# A nanobody on a bacterial PDZ domain

A leucine on a loop of the target lay among a cluster of the nanobody's hydrophobic side chains, so it is a natural place to begin. The target was a PDZ domain-containing protein from an unclassified Bradyrhizobium.

Target sequence: MPTPGIAIVAASEAVAARLGTEGLIVVRTAPGSPAERAGIRGVDLSSGTLGDVITAADGKLVRRLSDLTDRIEQIGIGKPVRLSLRCEGGARDADVDIGRAH

Starting nanobody: EVQLQESGGGLVQAGGSLRLSCAASGRTSGLFLMGWFRQAPGKEREFVAEILLDGDITYYADSVKGRFTISRDNAKNTVYLQMNSLKPEDTAVYYCAAIQLGRNRTVYWGQGTQVTVSS

The two are predicted to dock like this:
Amino acid sequence: MPTPGIAIVAASEAVAARLGTEGLIVVRTAPGSPAERAGIRGVDLSSGTLGDVITAADGKLVRRLSDLTDRIEQIGIGKPVRLSLRCEGGARDADVDIGRAH
Amino acid sequence: EVQLQESGGGLVQAGGSLRLSCAASGRTSGLFLMGWFRQAPGKEREFVAEILLDGDITYYADSVKGRFTISRDNAKNTVYLQMNSLKPEDTAVYYCAAIQLGRNRTVYWGQGTQVTVSS
Repeated sequence: MPTPGIAIVAASEAVAARLGTEGLIVVRTAPGSPAERAGIRGVDLSSGTLGDVITAADGKLVRRLSDLTDRIEQIGIGKPVRLSLRCEGGARDADVDIGRAH
Repeated sequence: EVQLQESGGGLVQAGGSLRLSCAASGRTSGLFLMGWFRQAPGKEREFVAEILLDGDITYYADSVKGRFTISRDNAKNTVYLQMNSLKPEDTAVYYCAAIQLGRNRTVYWGQGTQVTVSS
């Protein structure tokens, strides 16, 4: 499901549950998007590498897409959201600018 | 264990169309992302298209955008690649790939199907 403001495609809650993941799995970022510019990575089909999992936004837990989109709406366009990310091998934070819709 | 079987390749004139199929069989629960790659002789394998089975969200390489369409049958574990307006540079072996999510993440590849586009 695409997210407004930062332009990612995320896996559904059913997929996250199958993985036992407490977070939002990034499948793909839109080309030229704030998420891509921030270095957020999606799933690589050829290698099977899962990309980033969003676990929090501004320190608030993210378990489903609505948790993220609600936070983005509260922050507003033109400001960053700090995403907590988990990938294979570790965790990191990234600041992602909330962009305008087309 | 999942097996992927491609079909639908062949010889076609430039400007023509082909539809490739990739049927997944075996223990297919947890299939998540499927797609197509191609490899021409002497070249590296390249991404063509993919579909997220969860919501049918698609993505295409720039070289095929507008000409190729990836889709699937909701009742089947089969993914299709409709290839229109074919060009000689589309000549390649086309491979299906899939990621299955379960206890372990597993990537499967098909054996490939040859597509040859003559001028």

Every structure and binding effect here came from computation, and none from measurement. Numbering is sequential along each chain.

That leucine was the target's Leu45. Nearby, the target offered Val27 and Arg28 on a strand, and Val15, Arg18 and Leu19 on a helix. Each trial made substitutions in the binder and was compared with the reference, the best design up to that point.

## Around the helix and strand

Trial 1 changed Ser29 to Asp and Arg105 to Lys. The serine had hydrogen-bonded to target Arg18, while the arginine touched target Gly48 and Leu50 and formed a salt bridge with Glu88. In simulations, the variant was predicted to bind about as favorably as the reference, which was kept. Asp29 made a salt bridge with Arg18, but Lys105 retained only Leu50, so gain and loss may have cancelled.

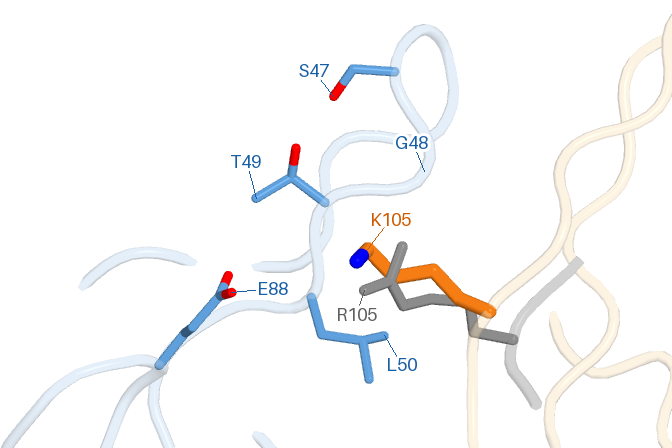
Arg105 to Lys near target Gly48, Leu50 and Glu88, with the old side chain gray, the new one orange and target residues blue. Dashes in these pictures mark polar contacts in a single prediction; a bond that most other predictions lack is treated as absent in the text.

Trial 2 changed Leu52 to Phe and Ala97 to Val, residues that had rested on target Val27 and Leu45, respectively. The predicted complex was weaker. Both contacts survived and binder Tyr59 reached target Val9, but contacts with target Ala11, Val43 and Gly48 were lost elsewhere. The extra bulk may have disturbed a close fit.

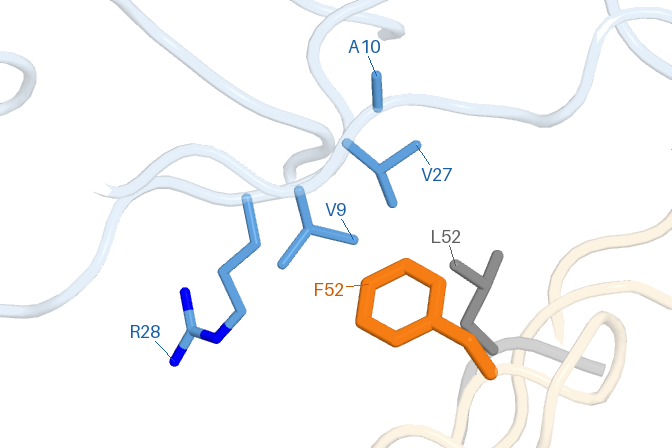
Leu52 to Phe beside target Val9, Val27 and Arg28.

Trial 3 changed Phe32 to Met and Asp54 to Ile. The ring had covered target Ala11, Val15, Val27 and Val43, and the aspartate hydrogen-bonded to Ser12, including its backbone. The modelled binder held the target far less firmly, with no reliable pose. Methionine lacks the broad ring and isoleucine's side chain cannot hydrogen-bond, so either could have been responsible.

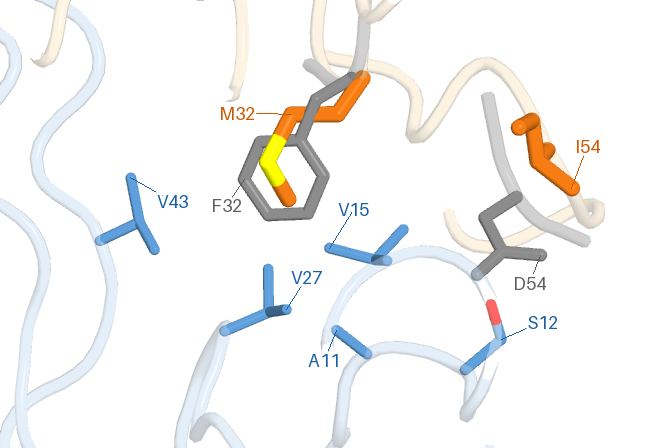
Phe32 to Met and Asp54 to Ile, laid onto the earlier pose near target Ser12, Val15, Val27 and Val43.

Trial 4 changed Gly30, which grazed target Arg18, to Lys, and Asp54, the partner of target Ser12, to Ser. The pair was predicted to disfavor binding. Lys30 lay against Arg18, bringing positive charges together, and Ser54 found no lasting contact. Repulsion and lost hydrogen bonds were both plausible costs.

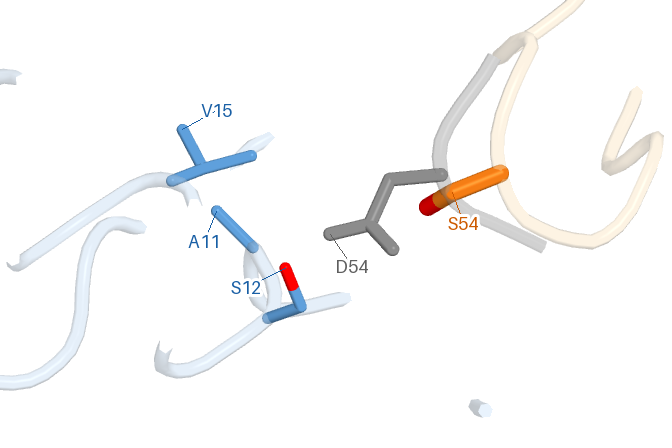
Asp54 to Ser near target Ala11, Ser12 and Val15.

Trial 5 changed Ser29, at target Arg18, to Trp, and Ile99, which lay on target Leu45 and Gly48, to Asp. This variant was computed to bind far less favorably, and its placement was uncertain. A carboxylate against leucine would shed water without gaining a partner, though the bulky tryptophan may also have interfered.

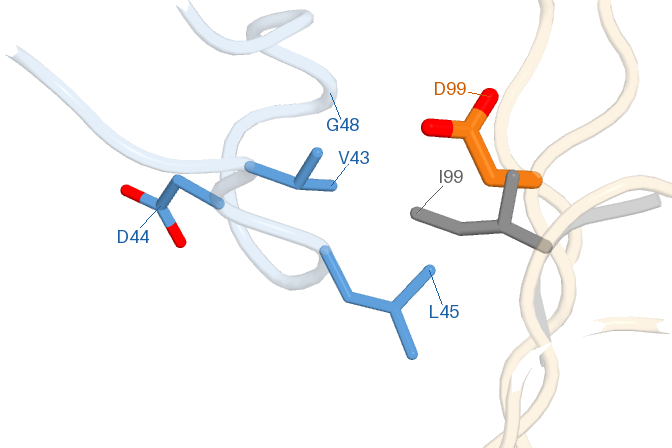
Ile99 to Asp near target Val43, Leu45 and Gly48.

Trial 6 changed Phe32 to Lys and Leu52 to Lys. Both had contacted target Val27, the phenylalanine also covering the neighboring hydrophobic patch. The computed complex was much weaker, with no dependable arrangement. Positive charges probably suited neither that nonpolar surface nor the nearby target Arg18 and Arg28.

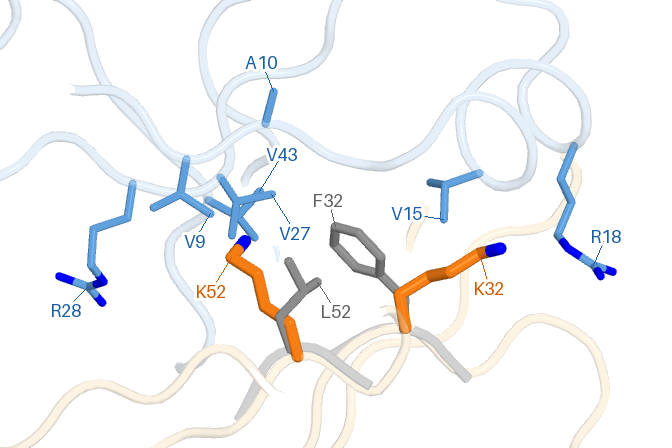
Phe32 to Lys and Leu52 to Lys, laid onto the earlier pose near target Val15, Arg18, Val27 and Arg28.

Trial 7 changed Ser29 to Val and Asp54 to Tyr, replacing the hydrogen-bond partners of target Arg18 and Ser12. The binder was predicted to hold the target far less firmly, and no clear pose emerged. Valine has no hydroxyl, and tyrosine's likely sat too far out to stand in for the short aspartate.

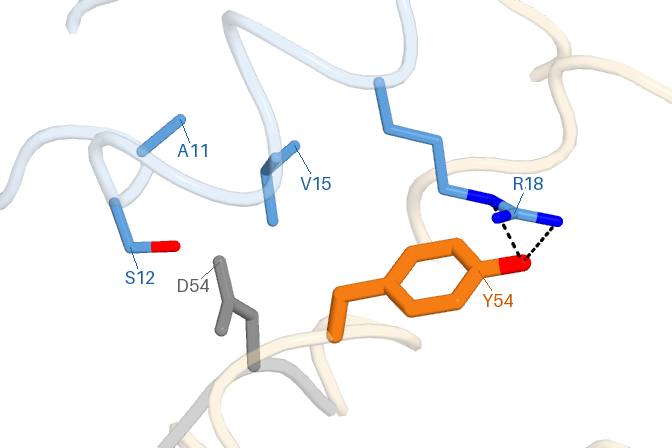
Asp54 to Tyr near target Ser12, Val15 and Arg18.

## Leu45 and Arg28 of the target

Trial 8 changed Tyr59, which lay on target Arg28, to Phe, and Ala97, against target Leu45, to Glu. Together they strongly disfavored predicted binding, leaving the pose unresolved. Phenylalanine removed only a hydroxyl, so a long, charged glutamate beside the leucine was the likelier cause, although neither was tested alone.

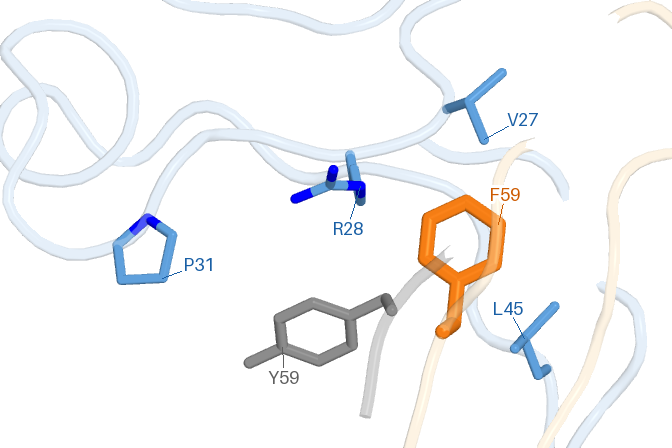
Tyr59 to Phe near target Val27, Arg28 and Pro31.

Trial 9 changed Gly35 to Arg and Ala97 to Ser. The glycine had only brushed target Leu45, while the alanine packed against it. In simulations, the variant was predicted to bind far less favorably and had no trustworthy pose. Glycine may have left room for the leucine that a long, charged arginine would take away.

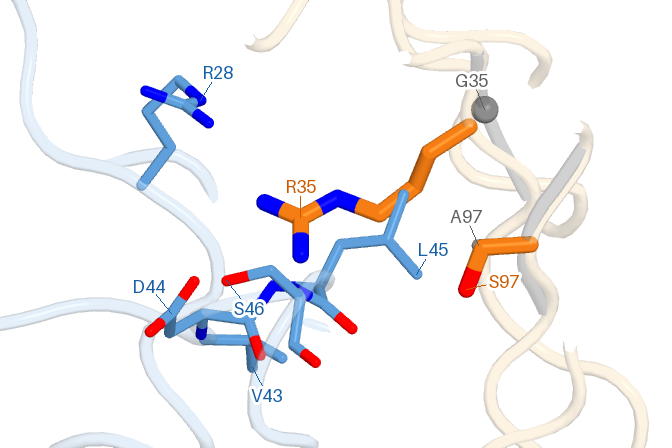
Gly35 to Arg and Ala97 to Ser, laid onto the earlier pose near target Val43, Leu45 and Ser46.

Trial 10 again changed Ala97 to Ser, now with Tyr59 to Leu, at the contacts with target Leu45 and Arg28, respectively. The modelled complex was weaker. Both contacts persisted, but binder Phe32 and Leu33 lost target Val43, and binder Leu52 lost Val27, suggesting a looser fit. Since Ser97 allowed a pose here, Arg35 was probably the larger problem in trial 9.

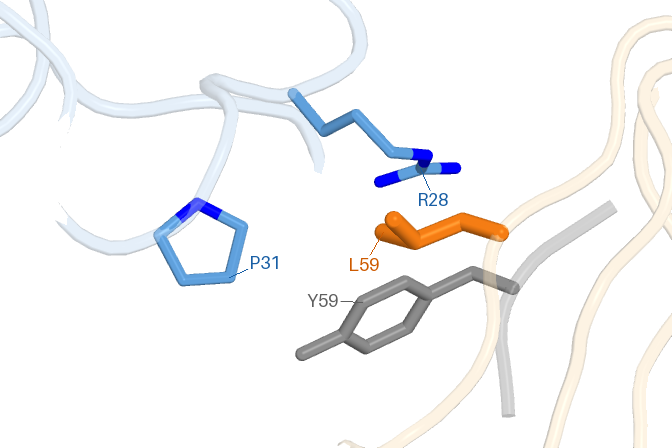
Tyr59 to Leu beside target Arg28 and Pro31.

Trial 11 changed Leu33, which touched target Val43 and Leu45, to Ile, and Gly35, at the edge of Leu45, to Lys. The predicted hold on the target was far less firm, and the binder could not be placed reliably. Again a long, charged residue at position 35 was suspect, though isoleucine's different branching might have contributed.

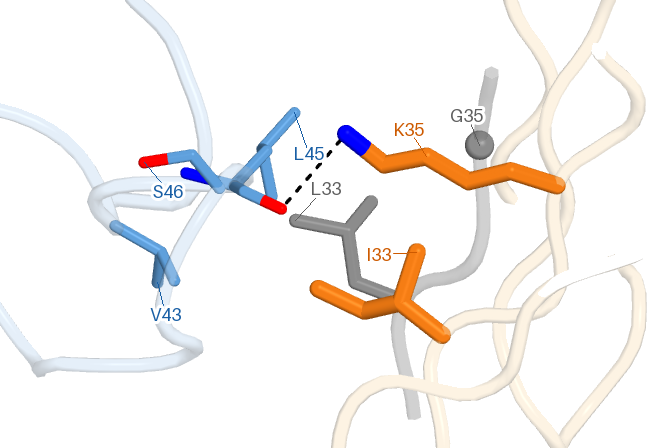
Leu33 to Ile and Gly35 to Lys near target Val43, Leu45 and Ser46.

Trial 12 changed Gly35, beside target Leu45, to Met, and Glu50, which formed a salt bridge with target Arg28, to Tyr. These substitutions disfavored binding in the model, and the pose shifted. Met35 reached target Gly48, while Tyr50 touched Val27 and Leu45 and hydrogen-bonded to Arg28. Contacts were traded elsewhere too, and the gains apparently did not repay the lost salt bridge and disturbed packing.

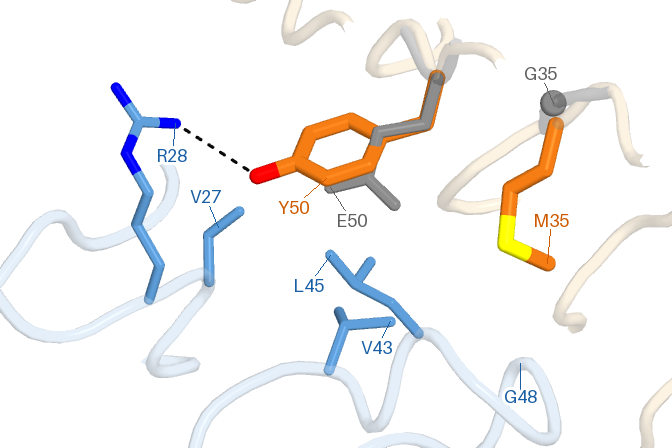
Glu50 to Tyr and Gly35 to Met near target Val27, Arg28, Leu45 and Gly48, with the old binder laid onto the new pose.

## The rim and the hydrophobic center

Trial 13 changed Gly55 to Leu and Asn104 to Gly, where neither original residue had a stable target contact. The variant was predicted to bind more favorably, and it became the reference. Leu55 lay against target Ser12 and Gly104 skimmed Gly48. Binder Leu101 gained target Val15 and binder Val107 gained Ser47, while binder Arg105 lost Leu50 and its hydrogen bond to Gly48. Added packing, a more flexible CDR3 loop, or both could have helped.

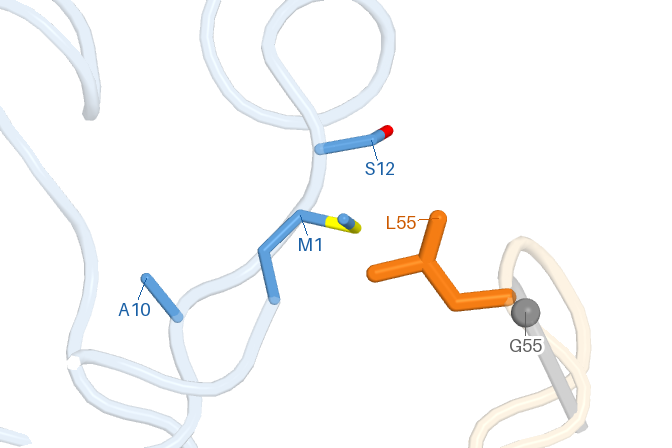
Gly55 to Leu near target Met1, Ala10 and Ser12.

Trial 14 changed Phe32 to Met and Val107 to Ile in this new reference. The ring had covered target Ala11, Val15 and Val43, and the valine touched Ser47. The predicted complex was far weaker, without a convincing pose. This echoed trial 3 with Asp54 intact, pointing toward the missing ring, though Ile107 could not be excluded.

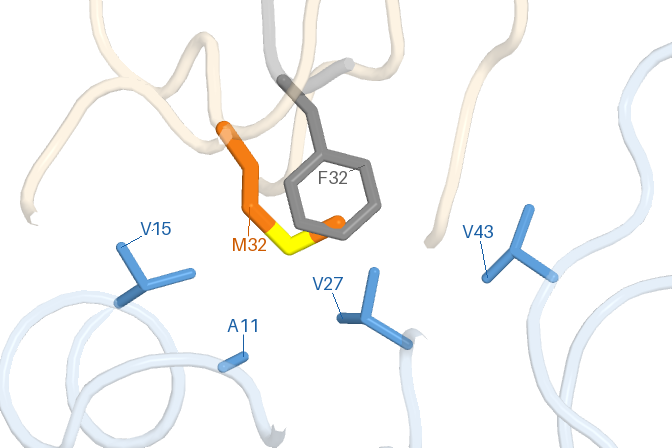
Phe32 to Met near target Ala11, Val15, Val27 and Val43.

Trial 15 changed Leu52, on target Val27, to Ile, and Val107, on target Ser47, to Ser. The modelled binder held the target less firmly. Ile52 kept Val27, but Ser107 only grazed Gly48. Despite gains elsewhere, binder Asp54 and Leu101 lost target Val15, and Leu101 also lost Arg18, so poorer packing along the helix may have been the cost.

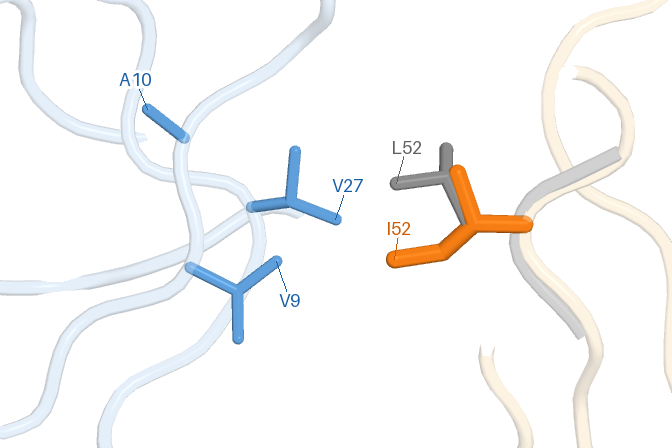
Leu52 to Ile beside target Val9, Ala10 and Val27.

Trial 16 changed Tyr59, by then touching target Arg28 and Pro31, to Gln, and Ala97, on target Leu45, to Met. The combination was predicted to disfavor binding strongly, and its pose was uncertain. Glutamine gave up a flat aromatic face, and methionine may have crowded the leucine.

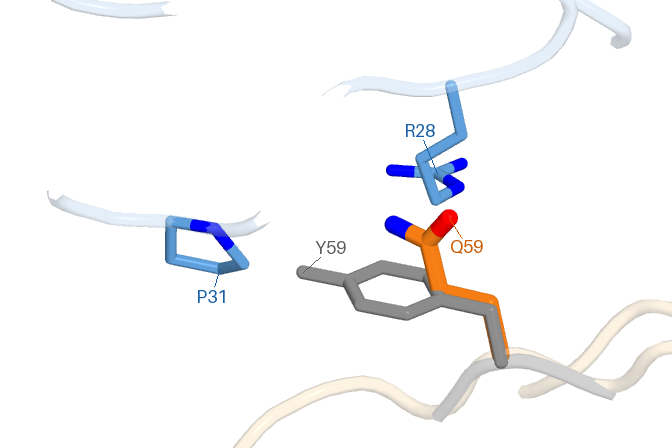
Tyr59 to Gln, laid onto the earlier pose beside target Arg28 and Pro31.

Trial 17 changed Leu101 to Val and Arg105 to Leu. The leucine had touched target Val15, Arg18 and Leu19, while the arginine touched Gly48 and paired with Glu88. The variant was computed to bind more favorably than the reference, and both substitutions were kept. Val101 retained Arg18 and Leu19, while Leu105 packed against target Leu19, Gly48 and Leu50. Covering that nonpolar patch may have outweighed the lost salt bridge, although the substitutions were not separated.

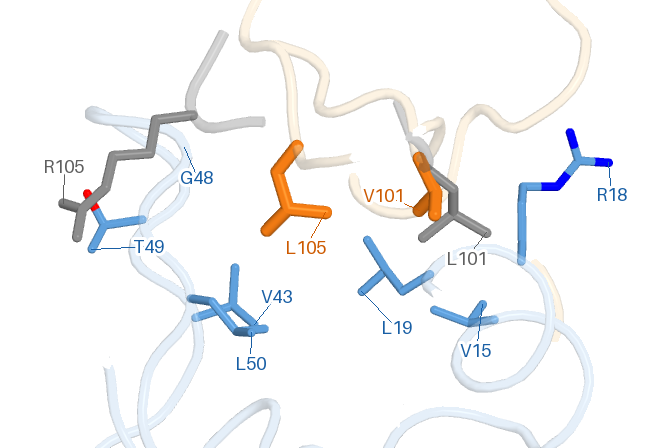
Arg105 to Leu and Leu101 to Val near target Arg18, Leu19, Gly48 and Leu50, with the old binder laid onto the new pose.

## What the target wants

The best design carried Gly55 to Leu, Leu101 to Val, Asn104 to Gly and Arg105 to Leu. It was predicted to bind far better than the start, with a confidently modelled interface in which Leu55 now touched target Met1.

Final nanobody: EVQLQESGGGLVQAGGSLRLSCAASGRTSGLFLMGWFRQAPGKEREFVAEILLDLDITYYADSVKGRFTISRDNAKNTVYLQMNSLKPEDTAVYYCAAIQVGRGLTVYWGQGTQVTVSS

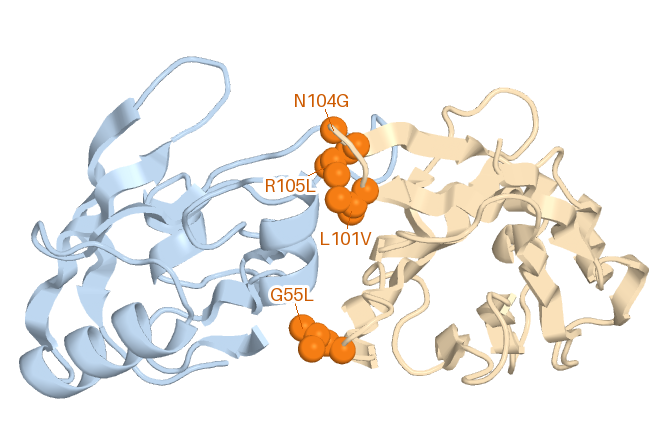
The whole final complex, with the target pale blue, the binder pale orange and side chains that differ from the start as orange spheres.

Substitutions always came in pairs, so preferences at single positions remain inferences. The predictions favored a snug hydrophobic cradle for target Leu45, formed by binder Leu33, Phe37, Ala97 and Ile99, with glycine at 35 and alanine at 97 leaving room. They also favored the binder's aromatic Phe32 over target Val15, Val27 and Val43, with Leu52 alongside.

Around that center, the favored binder kept Glu50 and Tyr59 at target Arg28, Asp54 at target Ser12, and a small polar residue at 29 facing target Arg18. The predicted gains came at the rim, in designs with leucine at 55, glycine at 104, and valine at 101 and leucine at 105 against target Leu19.

The predictions argued against charge on the hydrophobic center, bulk crowding target Leu45, positive charge beside the target's arginines, and giving up the binder's Phe32 ring or Asp54 hydrogen bonding.